# Minibinder mutants against a type IV Mrr domain-containing protein

The target was a restriction endonuclease type IV Mrr domain-containing protein from the Terrabacteria group.

Target sequence: MILFEFKNYHSSEIGKEEVLQTKNYLTAPMGKLAIICSTKVPNNATHIKRNIIYSDNGTVILFLTKDKLIEMLYIKERGENPADLIMDEIEMFYLQHE

Starting binder sequence: MFAAFKDAFLDIIEEASAEDAGRPLSPEEHFDGMIEFIGRPDAARIVRRIARRAAARHGVIDLASPASERQVQVSSRKDGDDAFLRLVISPN

This is the structural model for those sequences.
């Protein structure tokens, strides 16, 4: 199971409550990946919670910003494989994990 | 399998953001159009239709299977000026 969320927030950064809600939709072993696309960036508490969720449950929650998503659409338009950008984000996440 | 999910996801964004457009859109216009689109009252219904079609096109689900009715679920919510759309795809 893969979850995609698209969020347009005007007033605040992405808070840890959002990653908790996302985690609640995912169950091992069915799926361990969520992709959150938003107009706002996650705050520091959200990054900490994402890392705790990975350590506890193996669930990976990725954030796609506006620029990254636009870049993926350009890559697709060129006939190339935009999955490489997401794979790079997954690899960076694993390298940064405790 | 992730490549098929990624392709379906990008197709969904392109099709939903261009739902009412009469011309090709740039990637920037697709993003801006998607931001406007998720605020629509009918967004979840339209995205579910588009997502089922895209997921089937990329082999993620099988529309002939009765299980496919539950493999793509979409919800949307508006909270003041904020809006979000949640798309869940459960593969075969």

Every structure and effect reported here came from computational prediction, not measurement.

## 1. p.Phe31Val

Binder Phe31, in helix 2, lay against target Thr39, Lys66, Leu69 and Ile70. The p.Phe31Val mutant's predicted binding was on par with that of the start. Valine retained target Leu69 and Ile70, which may have been sufficient. Only improvements were carried forward, so the start remained the working design.

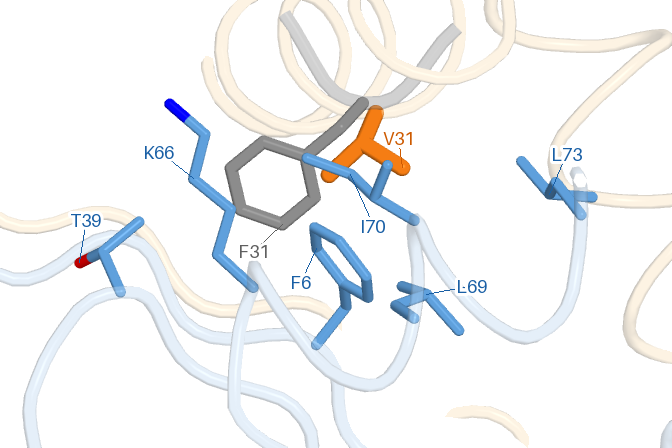
The p.Phe31Val site, with the old side chain gray, the new one orange, and target residues including Thr39, Lys66, Leu69 and Ile70 blue. Throughout, dashed lines are the polar contacts of just the one model drawn; the text counts only contacts that most of the models share.

## 2. p.Leu85Met

Binder Leu85, in strand 2, was hydrogen-bonded to target Phe6, backbone to backbone. Here p.Leu85Met kept predicted binding steady. The bond persisted, probably because main-chain pairing depends little on which of these similar side chains is present.

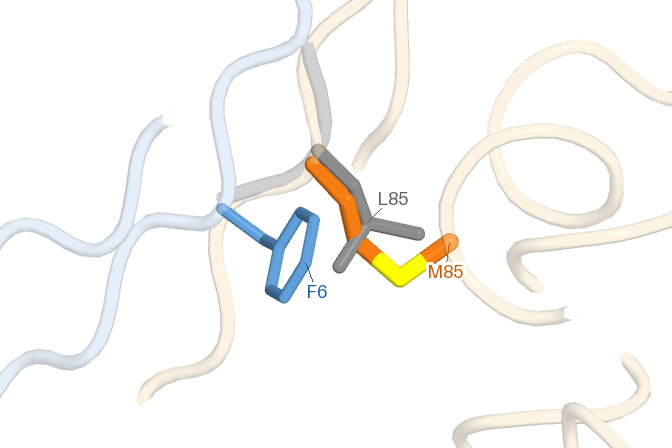
The p.Leu85Met site beside target Phe6.

## 3. p.Lys6Val/p.Phe84Ser

Binder Lys6, in helix 1, hydrogen-bonded to target Asn81 and touched Pro82, Ala83 and Ile86. Binder Phe84, in strand 2, rested on target Lys7. When p.Lys6Val/p.Phe84Ser was made, predicted binding went up sharply, and this mutant became the working design.

Valine kept the nonpolar contacts without the hydrogen bond, and serine still met target Lys7. An uncharged side chain plausibly suited the greasy patch around target Ile86 better than lysine, but neither mutation was tried alone, so neither could be credited.

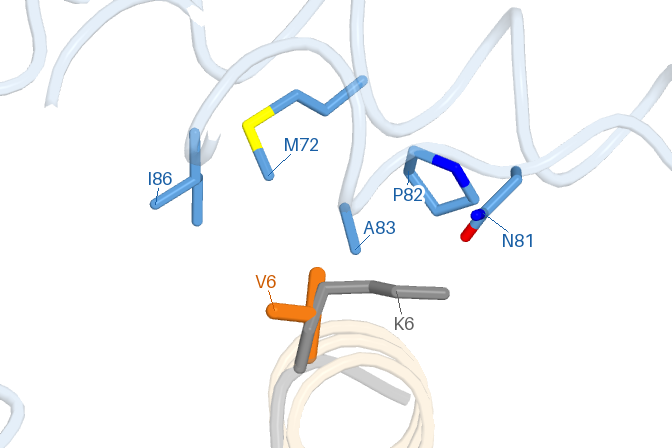
The p.Lys6Val site with target Asn81, Pro82, Ala83 and Ile86.

## 4. p.Leu10Pro/p.Asp81Asn

Binder Leu10, in helix 1, sat among target Met72, Leu73, Lys76 and Pro82, while the binder's loop residue Asp81 touched target His10. The double mutant's modelled binding was weaker than that of the working design.

Asparagine added a backbone hydrogen bond to target His10, but proline lost target Leu73, and binder Phe2 and Val6 also shed contacts. Proline lacks the amide hydrogen a helix needs, making it the likelier cause, although the mutations were not separated.

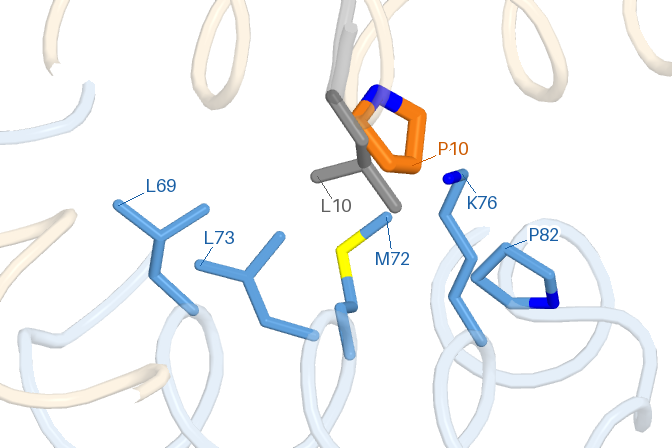
The p.Leu10Pro site with target Met72, Leu73, Lys76 and Pro82.

## 5. p.Val6Met/p.Leu10Tyr

In helix 1, binder Val6 covered target Pro82, Ala83 and Ile86, a turn away from binder Leu10 on target Met72, Leu73, Lys76 and Pro82. Here p.Val6Met/p.Leu10Tyr greatly lowered predicted binding.

Methionine reached target Met72 and tyrosine hydrogen-bonded to that residue's backbone, but the salt bridge from binder Asp11 to target Lys76 disappeared. The enlarged neighbors may have crowded the helix out of its fit, with each one's share unknown.

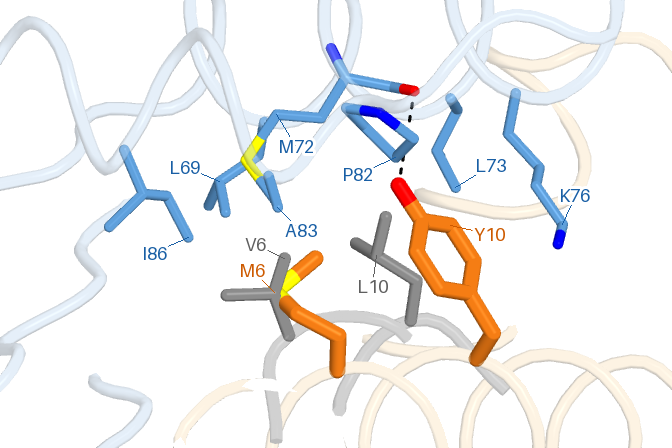
The p.Val6Met/p.Leu10Tyr sites with target Met72, Leu73, Lys76, Pro82 and Ile86.

## 6. p.Phe31Val

In the working design from mutant 3, binder Phe31 touched target Lys66, Leu69 and Ile70. With p.Phe31Val made in this background, computed binding stayed put. Valine reached the same residues, again suggesting that this patch did not require a ring.

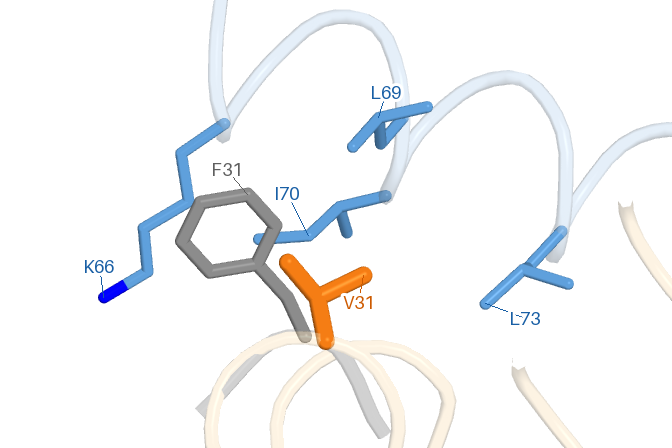
The p.Phe31Val site with target Lys66, Leu69, Ile70 and Leu73.

## 7. p.Phe2Tyr/p.Asp7Met

In helix 1, binder Phe2 contacted target Ile2, Leu33, Ala83, Ile86 and Met87, whereas binder Asp7 only grazed target Lys76 and Pro82. This mutant's predicted binding matched that of the working design. Tyrosine traded target Ala83 and Ile86 for Ile90, and methionine settled against target Lys76 and Pro82. The gains and losses may have balanced.

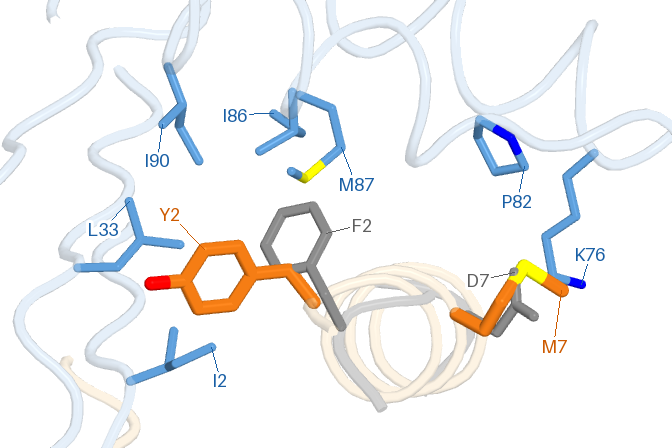
The p.Phe2Tyr/p.Asp7Met sites with target Ile2, Leu33, Lys76, Pro82, Met87 and Ile90.

## 8. p.Phe5Ala

Binder Phe5, in helix 1, leaned on target Ile2. Here p.Phe5Ala left modelled binding about the same. Alanine scarcely reached target Ile2 and Phe4, so the ring had probably contributed little overall.

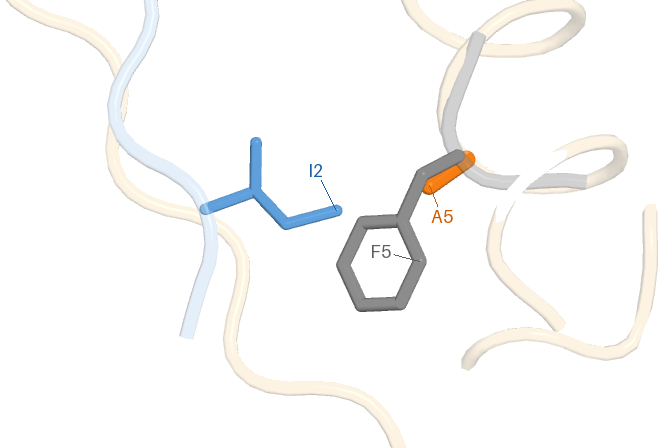
The p.Phe5Ala site beside target Ile2.

## 9. p.Glu14Trp

Binder Glu14, in helix 1, lay along target Leu73 and Lys76 and formed a salt bridge with the lysine. When p.Glu14Trp was made, predicted binding went down. Tryptophan touched target Leu73 and Glu77 but left Lys76. Losing the charge pair was a likely cost, even though binder Asp7 picked up a bridge to the same lysine.

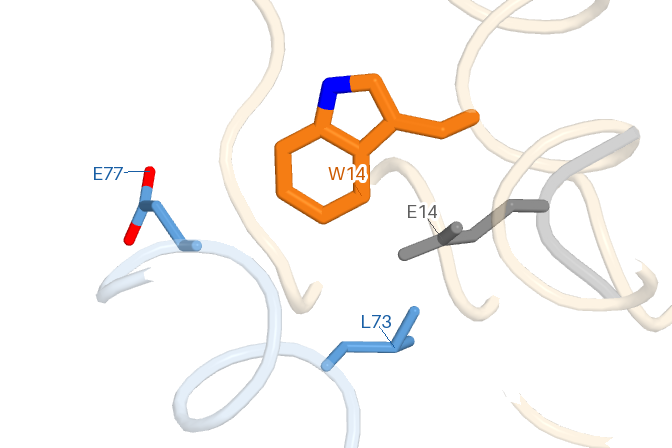
The p.Glu14Trp site with target Leu73 and Glu77, the old binder overlaid on the new pose.

## 10. p.Gln73Arg/p.Val88Thr

Binder Gln73, in strand 1, hydrogen-bonded to target Tyr25, and binder Val88, in strand 2, touched target Met1, Leu3 and Tyr25. The mutant's computed binding was comparable to the working design's. Arginine found no lasting partner, while threonine, branched like valine, preserved the old contacts. The glutamine's bond therefore appeared dispensable.

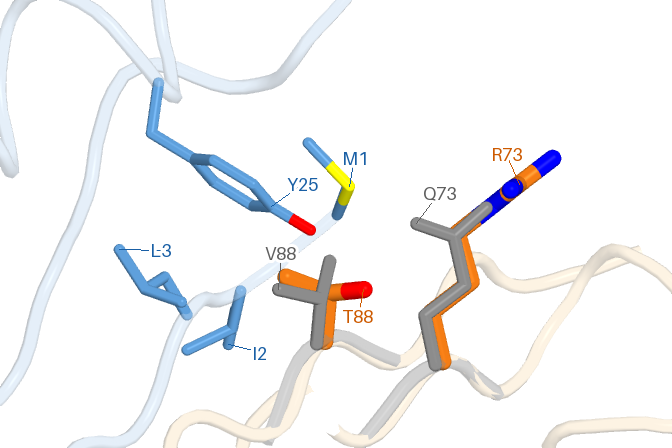
The p.Gln73Arg/p.Val88Thr sites with target Met1, Ile2, Leu3 and Tyr25.

## 11. p.Glu28Tyr

Binder Glu28, in helix 2, contacted target Ile70 and Tyr74, hydrogen-bonding to the latter. Here p.Glu28Tyr held predicted binding steady. Tyrosine covered the same residues without the bond, its ring perhaps making up the difference.

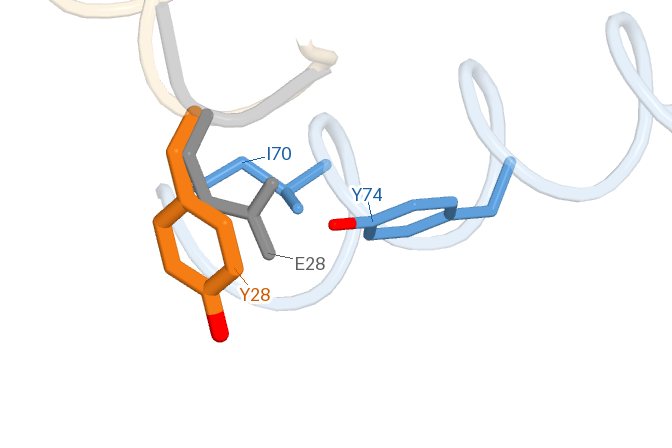
The p.Glu28Tyr site with target Ile70 and Tyr74.

## 12. p.Val6Trp

Binder Val6 faced target Pro82, Ala83 and Ile86. With p.Val6Trp in place, modelled binding stayed level. Tryptophan kept target Ile86 and extended to Phe4, Phe6, Cys37, Leu69 and Met72, while binder Phe2, Phe5 and Phe9 gave up some former contacts. The large ring seemed to redistribute the packing without improving it.

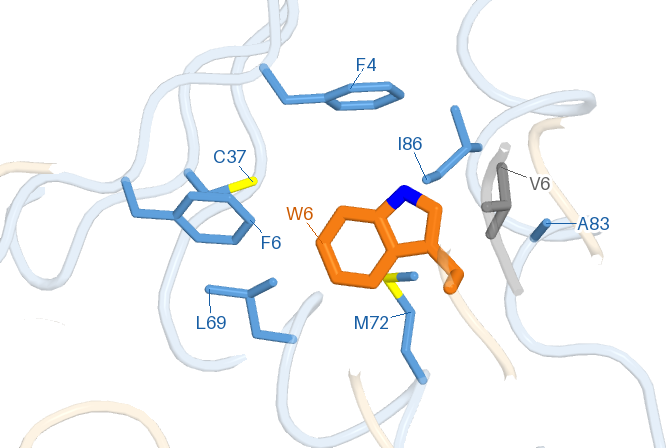
The p.Val6Trp site with target Phe4, Phe6, Cys37, Leu69, Met72 and Ile86.

## 13. p.Phe9Leu/p.Ile38Met

Binder Phe9, in helix 1, met target Phe4 and Phe6, and binder Ile38, in helix 2, also touched target Phe6. This mutant's predicted binding was on par with the working design's. Leucine retained only target Phe4. Methionine stayed on target Phe6, joined by binder Phe31 and Ile35, which may have compensated.

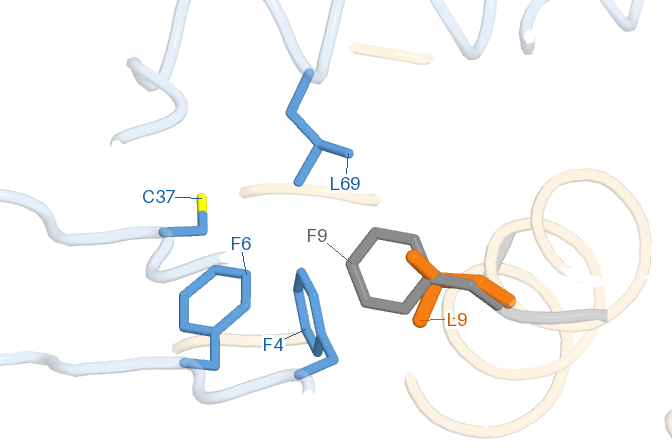
The p.Phe9Leu site with target Phe4, Phe6, Cys37 and Leu69.

## 14. p.Leu10Arg

Binder Leu10 occupied the patch formed by target Met72, Leu73, Lys76 and Pro82. Here p.Leu10Arg lowered predicted binding. Arginine made no stable contact, and binder Asp11 lost its salt bridge to target Lys76. A positive charge was probably ill suited to a largely nonpolar site bordered by lysine.

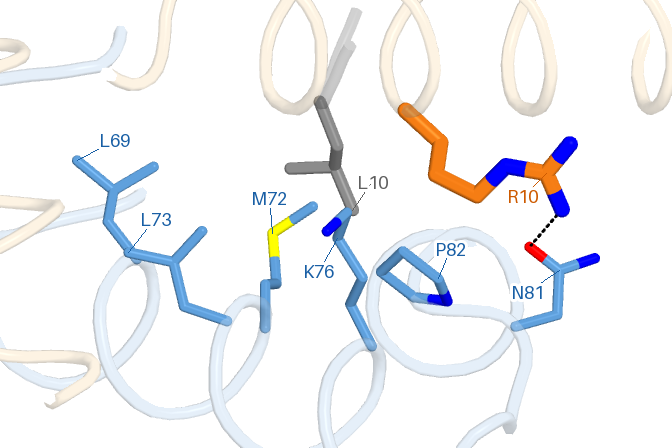
The p.Leu10Arg site with target Met72, Leu73, Lys76 and Pro82.

## 15. p.Asp82Trp

Binder Asp82, in strand 2, touched target Tyr9 and Ser11 and hydrogen-bonded to the target's backbone from His10 to Ser12, as well as the Ser12 side chain. When p.Asp82Trp was made, computed binding stayed put. Tryptophan lost those bonds and lay against target Lys7 and Tyr9, possibly an even exchange of polar bonding for packing.

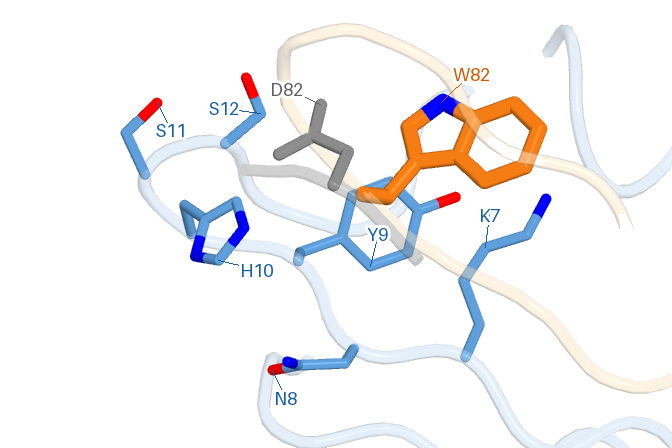
The p.Asp82Trp site with target Lys7 through Ser12.

## 16. p.Phe5Ile

Binder Phe5, in helix 1, rested on target Ile2 alone. The p.Phe5Ile mutant's predicted binding was stronger than that of the working design, which it replaced.

Isoleucine engaged both target Ile2 and Phe4, and binder Phe9 gained target Leu69. Since alanine had made no difference, the benefit probably came from the branched side chain's fit against the target strand more than from removing the ring.

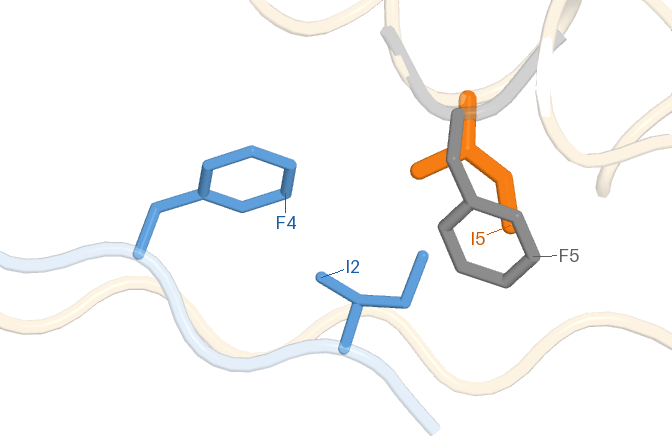
The p.Phe5Ile site with target Ile2 and Phe4.

## 17. p.Phe31Trp/p.Arg77Ala

Binder Phe31 touched target Lys66, Leu69 and Ile70. Binder Arg77, in strand 1, hydrogen-bonded to target Tyr9 and formed a salt bridge with target Glu18. Here p.Phe31Trp/p.Arg77Ala kept modelled binding steady.

Tryptophan added target Cys37, Ser38 and Thr39, while alanine had no lasting contact and binder Asp32 lost its bridge to target Lys66. The effects may have cancelled, or both may have been small.

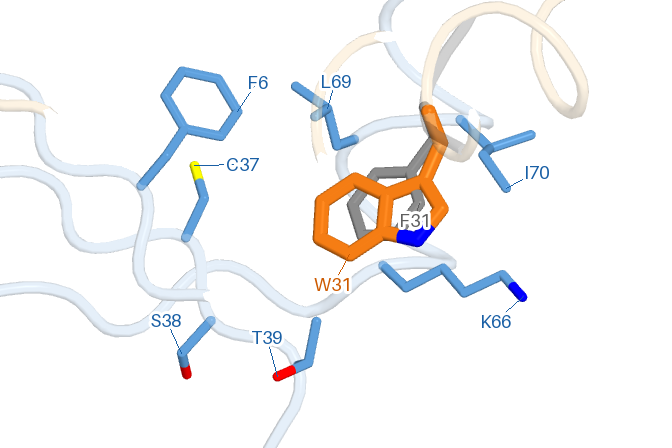
The p.Phe31Trp site with target Cys37, Ser38, Thr39, Lys66, Leu69 and Ile70.

## 18. p.Ile35Phe

Binder Ile35, in helix 2, contacted target Asn8 and Thr39. When p.Ile35Phe was made, predicted binding went up, and the mutation joined the working design.

Phenylalanine kept those partners, added target Phe6, Lys7, Cys37 and Ser38, and made a backbone hydrogen bond with target Asn8. The ring likely filled space that isoleucine had left open.

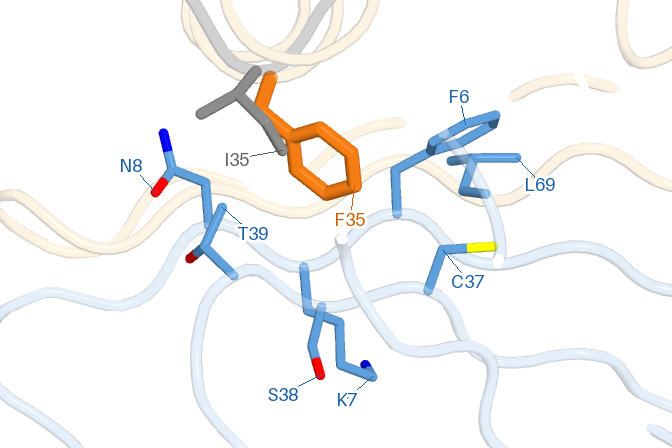
The p.Ile35Phe site with target Phe6, Lys7, Asn8, Cys37, Ser38 and Thr39.

## 19. p.Asp7His

Binder Asp7, in helix 1, only brushed target Lys76 and Pro82. The p.Asp7His mutant's predicted binding was level with the working design's, so it was not kept. Histidine rested on target Pro82, a contact that was probably too peripheral to matter.

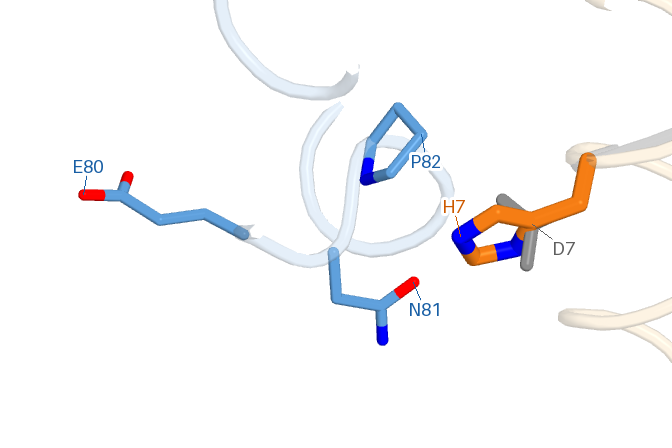
The p.Asp7His site with target Glu80, Asn81 and Pro82.

## The final design and the target's preferences

The best design was mutant 18, carrying p.Phe5Ile/p.Lys6Val/p.Ile35Phe/p.Phe84Ser. Its predicted binding was far stronger than the start's, and its interface was modelled with confidence.

Final binder sequence: MFAAIVDAFLDIIEEASAEDAGRPLSPEEHFDGMFEFIGRPDAARIVRRIARRAAARHGVIDLASPASERQVQVSSRKDGDDASLRLVISPN

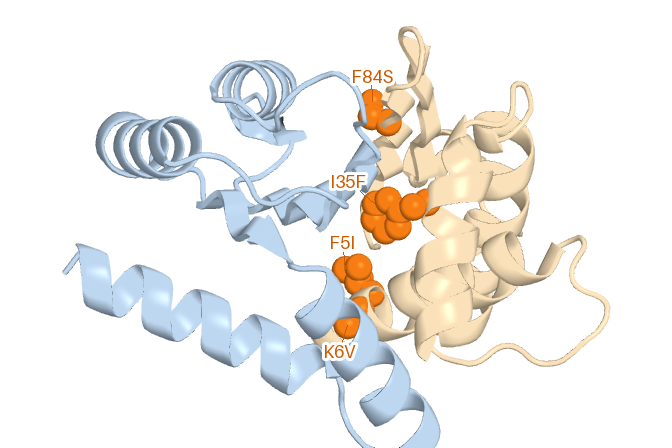
The final complex, with the target pale blue, the binder pale orange, and side chains that differ from the start as orange spheres.

The predictions favored a binder that combined strand pairing with hydrophobic helix faces. Binder Ala83, Leu85, Leu87 and Ile89 paired through their backbones with target Asn8, Phe6, Phe4 and Ile2, respectively.

On binder helix 1, the favored side chains were a branched aliphatic at position 5, against target Ile2 and Phe4, and leucine at position 10, against target Met72 and Leu73. Nonpolar valine and tryptophan did about equally well at position 6, though valine's gain was seen only together with serine at position 84. Acidic binder Asp11 and Glu14 complemented target Lys76. On helix 2, the predictions favored phenylalanine at position 35, spanning target Phe6 and Cys37, while position 31 accepted hydrophobic residues of varied size.

The predictions argued against arginine at binder position 10, the combinations containing proline or tyrosine there, and exchanging binder Glu14 for tryptophan. Extra bulk at binder positions 7, 28 and 82 brought no predicted benefit.